An aspartate sits on a helix of the bacterial plasmid maintenance system killer protein, with a glutamate one turn before it and a run of leucines and alanines after it. This partly acidic, partly nonpolar surface is the target site for a 124-residue nanobody.

The target sequence is MIRSWRNAASRKLWEGHPSNQFRGLDVEAAIDLLLALNAAKTLQDLSPLRSVGLHKLKGERSKQWAMTVNDRWRICFEFRKGDAFDVEIVDYHKG

The starting binder sequence is QWQLVESGGGLVQAGGSLRLSCTASGRTSSIKVMGWYRQTAGNEREWVAYILSSGLTLYADSVKGRFTISRDNAKNTVYLQMNSLKPEDTAVYYCAASDDRRIILNNNLEFASWGQGTPVTVSS

Folding the sequences together gives this model.
């Protein structure tokens, strides 16, 4: 279950109020992935979604996992014991 | 605005399998979520599984690992494959559809369309 958000823009998108900073984001796909994340009890509940590219991040985000929404847009989160924390919609810079 | 027709229910022994089908007609391109609910006598309908227009699937804890929801877009049909059935799975199973995927956030029963139900009995 989603327990916390990294920023207000990501939370407001979940609540149905997407910010104009999410230019090019597939908002419906993002909400579907967030719904799947909210329902997940284990990371394996997300793994059947082959196209989402679930993977652990490196460096400063090494505690985080990511799923791809579209293009360079991602959902990043920490996942512990069935709960998701610091959920964030992130534009992974091209190039 | 959509008509939903369920089939595939019946009597099965514990440990057995059934496959339920739900065929949608009407303006099916507007459907954002379809799902299965079940109801026993004297109780409220309970959520079983959802499939979103993106293809994402969600399951109630009581059925995870045993039930699989899937979709055949060419037939406008959603399936519920029920394996390792238990007597507590005995219920009337209902198909539901909505044009608002957020309806699933609170397990809402205000789906826009419901099927008539297909009974499933699992004998011990």
């Amino acid at each position: 279950m989603i327990r916390s958000w990294r920023n207000a823009a990501s939370r407001k998108l979940w609540e149905g109020h997407p910010s104009n900073q999410f230019r090019g984001l597939d908002v419906e796909a993002a909400i579907d992935l967030l719904l799947a994340l909210n329902a997940a009890k284990t990371l394996q509940d997300l793994s059947p979604l082959r196209s989402v590219g679930l993977h652990k991040l490196k460096g400063e985000r090494s505690k985080q996992w990511a799923m791809t929404v579209n293009d360079r847009w991602r959902i990043c989160f920490e996942f512990r014991k069935g709960d998701a924390f610091d959920v964030e919609i992130v534009d992974y810079h091209k190039g | 605005q959509w008509q939903l027709v369920e089939s595939g229910g019946g009597l099965v022994q514990a440990g057995g399998s059934l496959r339920l089908s739900c065929t949608a007609s009407g303006r099916t391109s507007s459907i954002k979520v379809m799902g299965w609910y079940r109801q026993t006598a004297g109780n409220e309908r309970e959520w079983v599984a959802y499939i979103l227009s993106s293809g994402l699937t969600l399951y109630a804890d009581s059925v995870k690992g045993r039930f699989t929801i899937s979709r055949d877009n060419a037939k406008n049909t959603v399936y519920l494959q029920m394996n390792s059935l238990k007597p507590e799975d005995t219920a009337v199973y209902y198909c539901a559809a909505s044009d608002d995927r957020r309806i699933i956030l609170n397990n809402n029963l205000e789906f826009a369309s419901w099927g008539q139900g297909t009974p499933v009995t699992v004998s011990s």

Nothing here is measured in a lab: the structures are predictions, and each effect is judged from the computed interface. Residues are numbered sequentially along each chain, not by an antibody scheme.

The aspartate is target Asp32. In the starting model, the binder's CDR2 meets it with Leu52, Ser54 and Leu56, while Leu58 rests on target Ala36. From CDR3, Arg101 forms salt bridges with target Glu28 and Asp32, and Ile104 and Leu105 lie against target Leu35. Each mutant is made from, and compared with, the best design so far, which I call the template.

The first mutant is L56I, at a CDR2 leucine that touches target Asp32, Leu33 and Leu49. The predicted binding call for L56I is a large gain. Isoleucine touches the same residues, so the contacts alone do not explain the improvement. Its branch lies closer to the backbone, which may steady this stretch of CDR2 or fit the helix more snugly. Ile56 goes into the template.

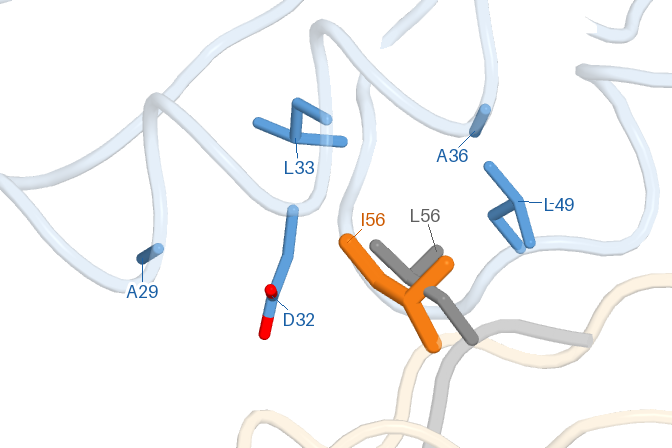
L56I is shown with the old side chain in gray, the new one in orange, and target Ala29, Asp32, Leu33, Ala36 and Leu49 in blue. These views use one predicted model apiece and draw its polar contacts as dashes; the text goes by what most predictions agree on, which may be fewer bonds.

L58I makes the same exchange two residues along, where the leucine touches target Ala36. My reading of the model is that L58I strengthens binding. Ile58 keeps Ala36 and adds target Leu35, while the binder's framework Lys64 settles against its salt-bridge partner, target Asp45. Broader coverage of the helix's nonpolar face is the likely benefit, and the edit is kept.

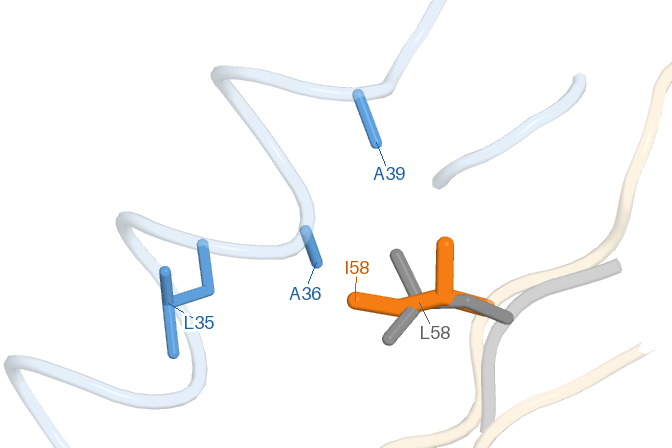
L58I is shown beside target Leu35, Ala36 and Ala39.

I56K puts a lysine in place of the isoleucine lying against target Asp32, Leu33 and Leu49. Per the model, I56K probably lowers affinity a great deal. The binder can no longer be placed reliably, so there are no new contacts to read. Although Asp32 offers an opposite charge, I suspect that a flexible, charged chain is a poor partner for the target leucines. The template keeps Ile56.

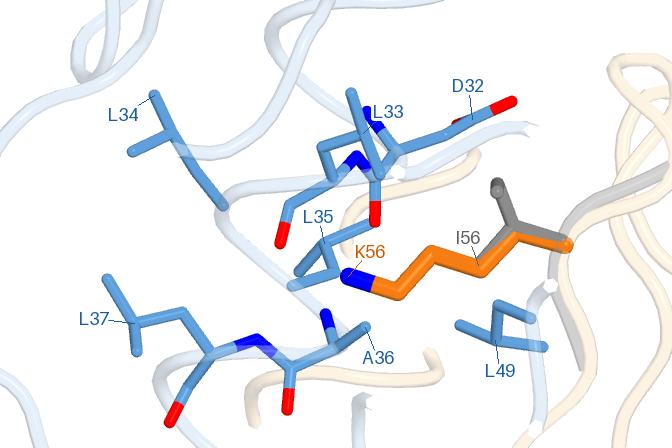
I56K is laid onto the earlier design's pose, near target Asp32, Leu33, Ala36 and Leu49.

Next comes M34T+L52F+L109A+E110A. In the template, Leu52 touches target Asp32 and Leu35, whereas Met34 in CDR1 and Leu109 and Glu110 in CDR3 make no lasting contact. Introduced into the template, these edits produce a predicted gain in binding. Phe52 has the same partners as the leucine, Ile58 now reaches target Ala39, and Ser54 gives up a backbone hydrogen bond to Asp32. The larger ring may cover the helix better, but the other edits could act through loop shape, so the credit belongs to the set. All four are carried forward.

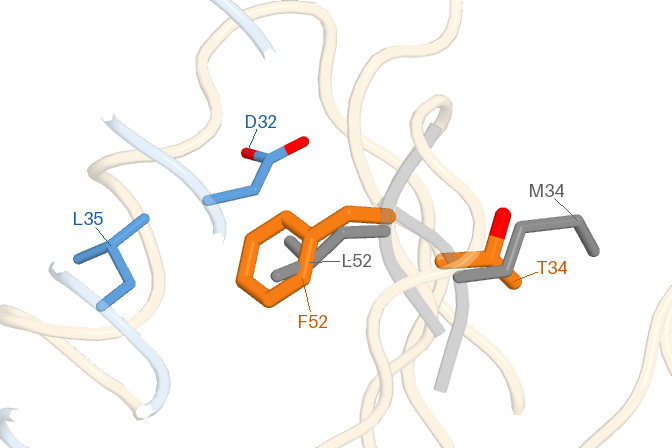
The L52F and M34T edits are shown with target Asp32 and Leu35.

The binder is next altered by S54T, at a CDR2 serine that touches target Ala29 and hydrogen-bonds to Asp32. Its modelled grip on the target stays about as it was. Threonine preserves the hydrogen bond and also touches target Glu28, while binder Arg101 slips off target Leu35. There seems to be room for an extra methyl group but no net benefit from it, and Ser54 stays.

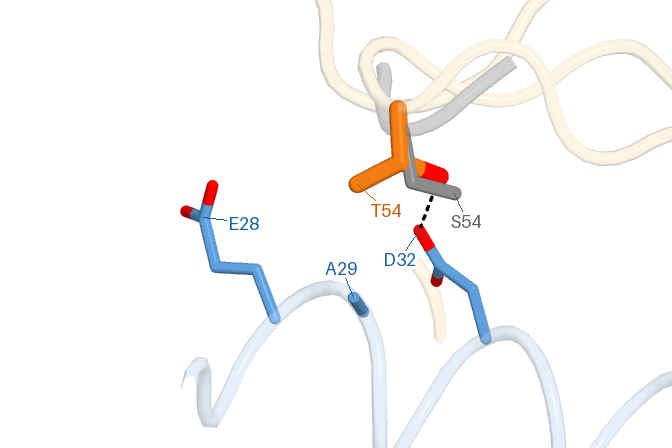
S54T is shown with target Glu28, Ala29 and Asp32.

T34M+F52L+I56L+I58L returns four positions to their starting residues. Thr34 has no regular partner on the target, while Phe52 touches target Asp32 and Leu35, Ile56 touches Asp32 and Leu33, and Ile58 touches Leu35, Ala36 and Ala39. With the template as reference, predicted affinity decreases sharply. Leu52 loses target Leu35, and Leu58 holds only Ala36. Ser54 recovers its backbone hydrogen bond but leaves target Ala29. Thinner packing along the helix is the likely cause, and the alanines remaining at binder positions 109 and 110 evidently cannot make up for it. The template is unchanged.

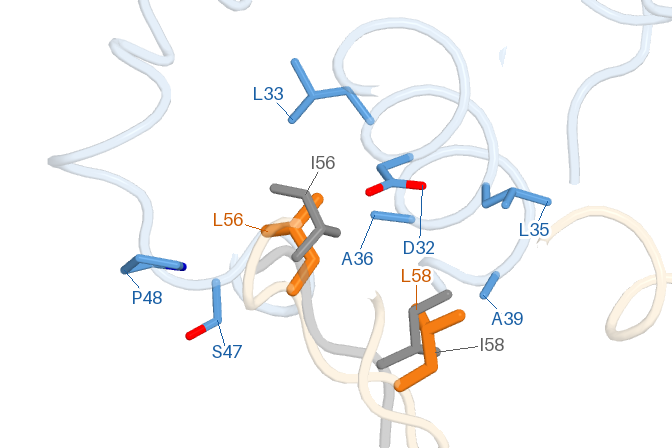
The I56L and I58L edits are shown among target residues including Asp32, Leu33, Leu35, Ala36 and Ala39.

R101W replaces the CDR3 arginine that pairs with target Glu28 and Asp32 and lies along Ile31 and Leu35. The computed call for R101W is a large loss of binding. No dependable arrangement of the complex emerges. Tryptophan offers plenty of nonpolar surface, but it has no charge to answer the carboxylates, and its rigid ring may not fit where the arginine threads through. Arg101 is retained.

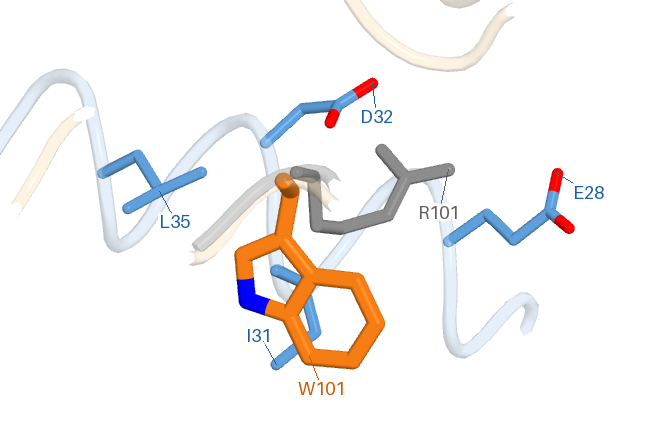
R101W is shown with target Glu28, Ile31, Asp32 and Leu35.

F52Y adds a hydroxyl to the ring that rests on target Asp32 and Leu35. From the model, I expect F52Y to weaken binding greatly. Tyrosine keeps both partners, but in CDR3, Arg101 loses its packing against target Asp32 and Leu35, and Ile104 comes off Leu35 too. My inference is that the hydroxyl crowds the place where CDR2 and CDR3 meet on the helix, so that the cost shows up in its neighbors. Phe52 stays.

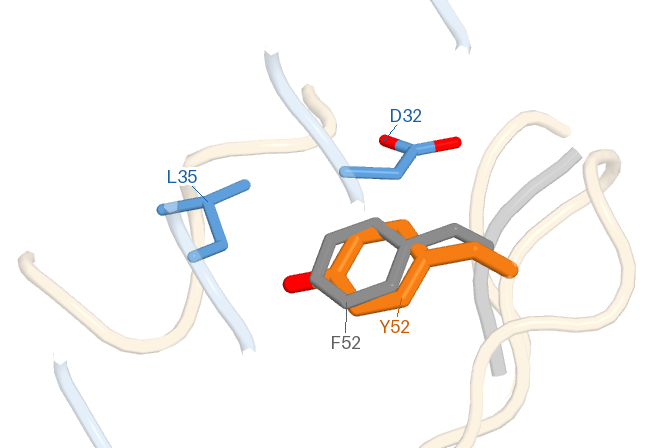
F52Y is shown against target Asp32 and Leu35.

S54A removes the hydroxyl from the serine that sits by target Ala29 and hydrogen-bonds to Asp32. According to the model, S54A probably lowers affinity by a wide margin. Alanine only grazes Asp32, and both the hydrogen bond and the Ala29 contact are gone. Since threonine is tolerated here, the hydroxyl looks like the feature that matters. The edit is dropped.

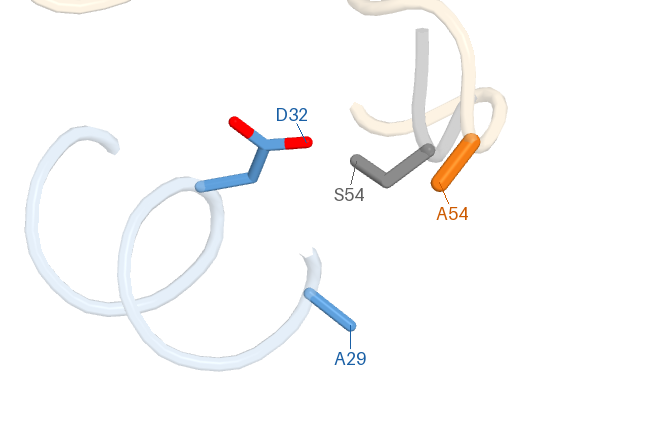
S54A is shown next to target Ala29 and Asp32.

R101K exchanges one positive residue for another at the position that bridges target Glu28 and Asp32 and touches Ile31 and Leu35. Placed in the template, it produces a predicted loss in binding. Lysine keeps the salt bridges and hydrogen-bonds to the Glu28 backbone, but it no longer packs against that residue, and binder Ser54 loses its packing on target Ala29 and Asp32. The loss is milder than with tryptophan, which suggests that charge does part of the job and arginine's broad, flat guanidinium group adds a better fit. The template keeps arginine.

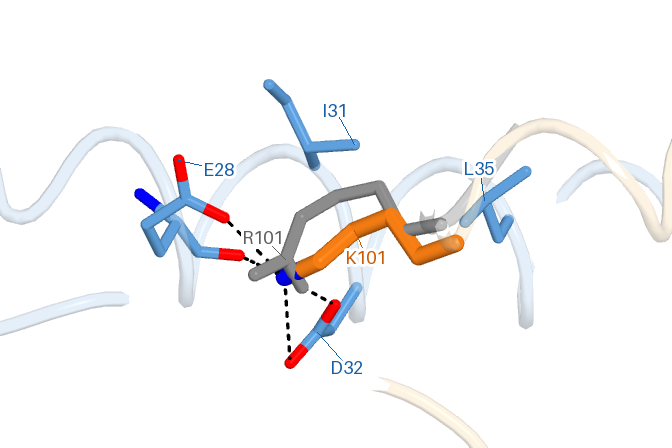
R101K is shown with target Glu28, Ile31, Asp32 and Leu35.

The binder is then altered by S54T+D100N+I103A+I104V. Ser54 contacts target Ala29 and Asp32, Ile104 touches target Leu35, and its CDR3 neighbors Asp100 and Ile103 have no persistent contact. The predicted hold on the target is essentially unchanged. Thr54 again keeps the hydrogen bond and adds target Glu28, and Val104 still reaches Leu35. These CDR3 positions appear tolerant, although offsetting effects could be hidden in the combination. None of the edits is adopted.

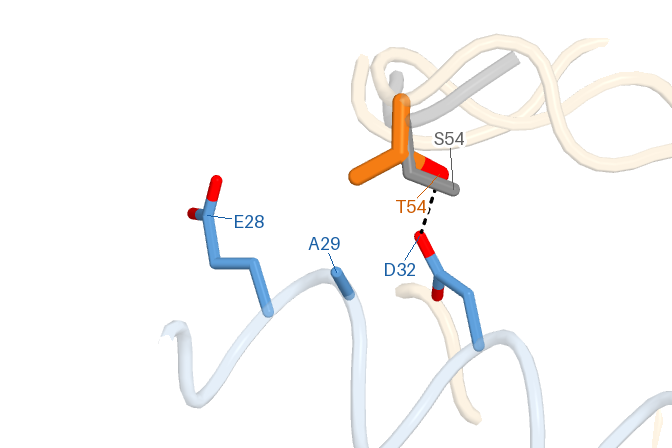
The S54T edit of this mutant is shown with target Glu28, Ala29 and Asp32.

F52K swaps the ring lying on target Asp32 and Leu35 for a lysine. Relative to the template, computed affinity falls steeply. The model finds no convincing way to seat the binder. As at position 56, being near Asp32 does not make a site suitable for a positive charge, probably because this side chain's role is to cover nonpolar surface. Phe52 remains.

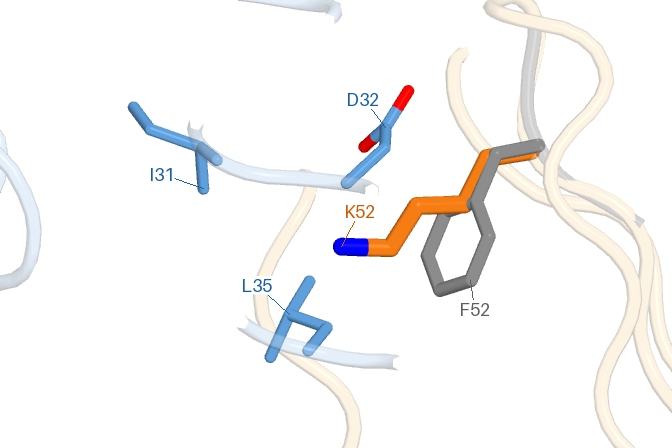
F52K is laid onto the earlier design's pose, beside target Ile31, Asp32 and Leu35.

I56L restores leucine where the isoleucine now touches target Asp32 and Leu33. The predicted binding call for I56L is a loss. Leucine keeps those partners and adds target Ala36, and binder Arg102 gains a hydrogen bond to the backbone of target Leu13. However, Ser54 no longer packs against target Ala29 and Asp32. Leucine's shape may nudge CDR2 out of its seat, at a cost the added contacts do not repay. This agrees with the first mutant, and Ile56 stays.

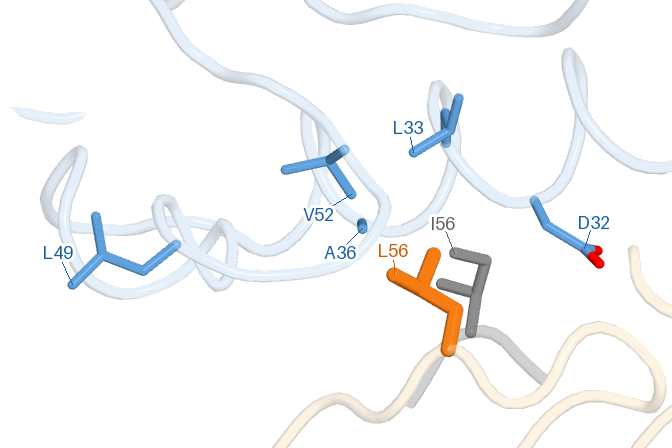
I56L is shown with target Asp32, Leu33, Ala36, Leu49 and Val52.

F52N+S54D+T57Y+L105S spans CDR2 and CDR3. Phe52 and Ser54 both meet target Asp32, Thr57 just brushes target Leu49, and Leu105 rests on target Trp14 and Leu35. My guess from the model is that this set weakens binding severely. The predicted complex is too uncertain to interpret. Asn52 and Ser105 take away nonpolar surface, and Asp54 would put a negative charge beside target Asp32. Any of these could hurt, and the effect of Tyr57 cannot be separated from theirs. The set is discarded.

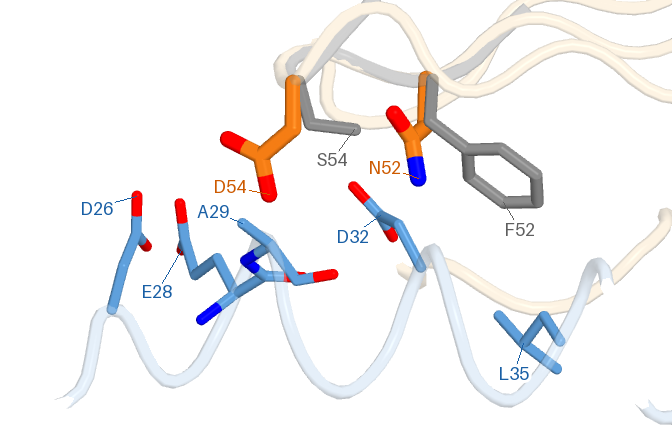
The S54D and F52N edits are laid onto the earlier design's pose, with target Asp26, Glu28, Ala29, Asp32 and Leu35.

F52S+S54T+I56N+I58F changes the row of CDR2 residues that follows the target helix from Ala29, past Asp32 and Leu35, to Ala39. Per the model, the combination probably cuts affinity drastically. Again the binder has no well-defined position. S54T is neutral alone, so suspicion falls on the small polar residues at 52 and 56 and the bulky ring at 58, with no way to divide the blame. The template stands.

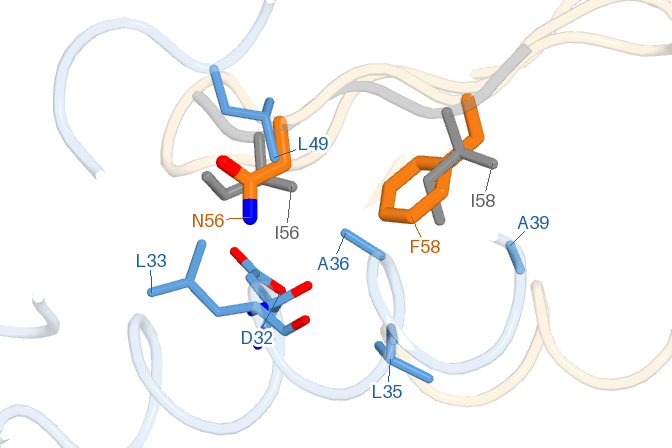
The I56N and I58F edits are shown with target Asp32, Leu33, Leu35, Ala36, Ala39 and Leu49.

I58L puts leucine back where the isoleucine touches target Leu35, Ala36 and Ala39. Compared with the template, predicted affinity decreases. Leucine keeps the alanines but loses Leu35, the contact that appears with L58I. That symmetry suggests isoleucine's branching is what brings this position against Leu35. Ile58 is kept.

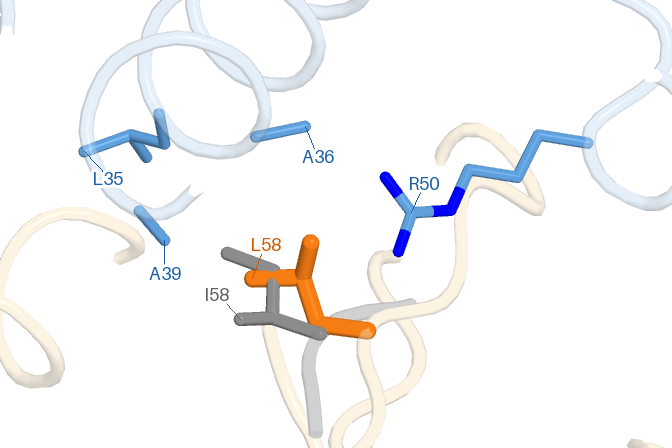
I58L is shown with target Leu35, Ala36, Ala39 and Arg50.

The best design overall is the starting binder with M34T+L52F+L56I+L58I+L109A+E110A. It is predicted to bind far better than the start, and its interface is modelled with confidence.

Its sequence is QWQLVESGGGLVQAGGSLRLSCTASGRTSSIKVTGWYRQTAGNEREWVAYIFSSGITIYADSVKGRFTISRDNAKNTVYLQMNSLKPEDTAVYYCAASDDRRIILNNNAAFASWGQGTPVTVSS

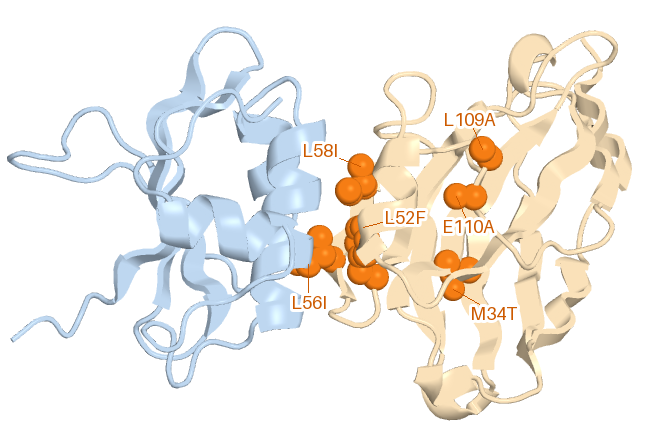
The whole final complex is shown with the target in pale blue, the binder in pale orange, and the side chains that differ from the start as orange spheres.

Against this target, the predictions favor a binder that gives Asp32 specific polar partners and covers the surrounding helix with closely fitting nonpolar side chains. The polar partners are an arginine at binder position 101, bridging target Glu28 and Asp32, and a small hydroxyl residue, serine or threonine, at 54. For packing, isoleucine is preferred to leucine at both 56 and 58. Phenylalanine is favored at 52, although its advantage over leucine is seen only alongside other edits.

Around that core, binder Ile104 and Leu105 cover target Leu35, Leu105 and Arg102 meet target Trp14, and Lys32 and Lys64 pair with target Glu28 and Asp45, respectively. None of these is tested alone, though valine appears acceptable at 104. The predictions argue against lysine at 52 or 56, tyrosine at 52, removing the hydroxyl at 54, and trading Arg101 for tryptophan or even lysine.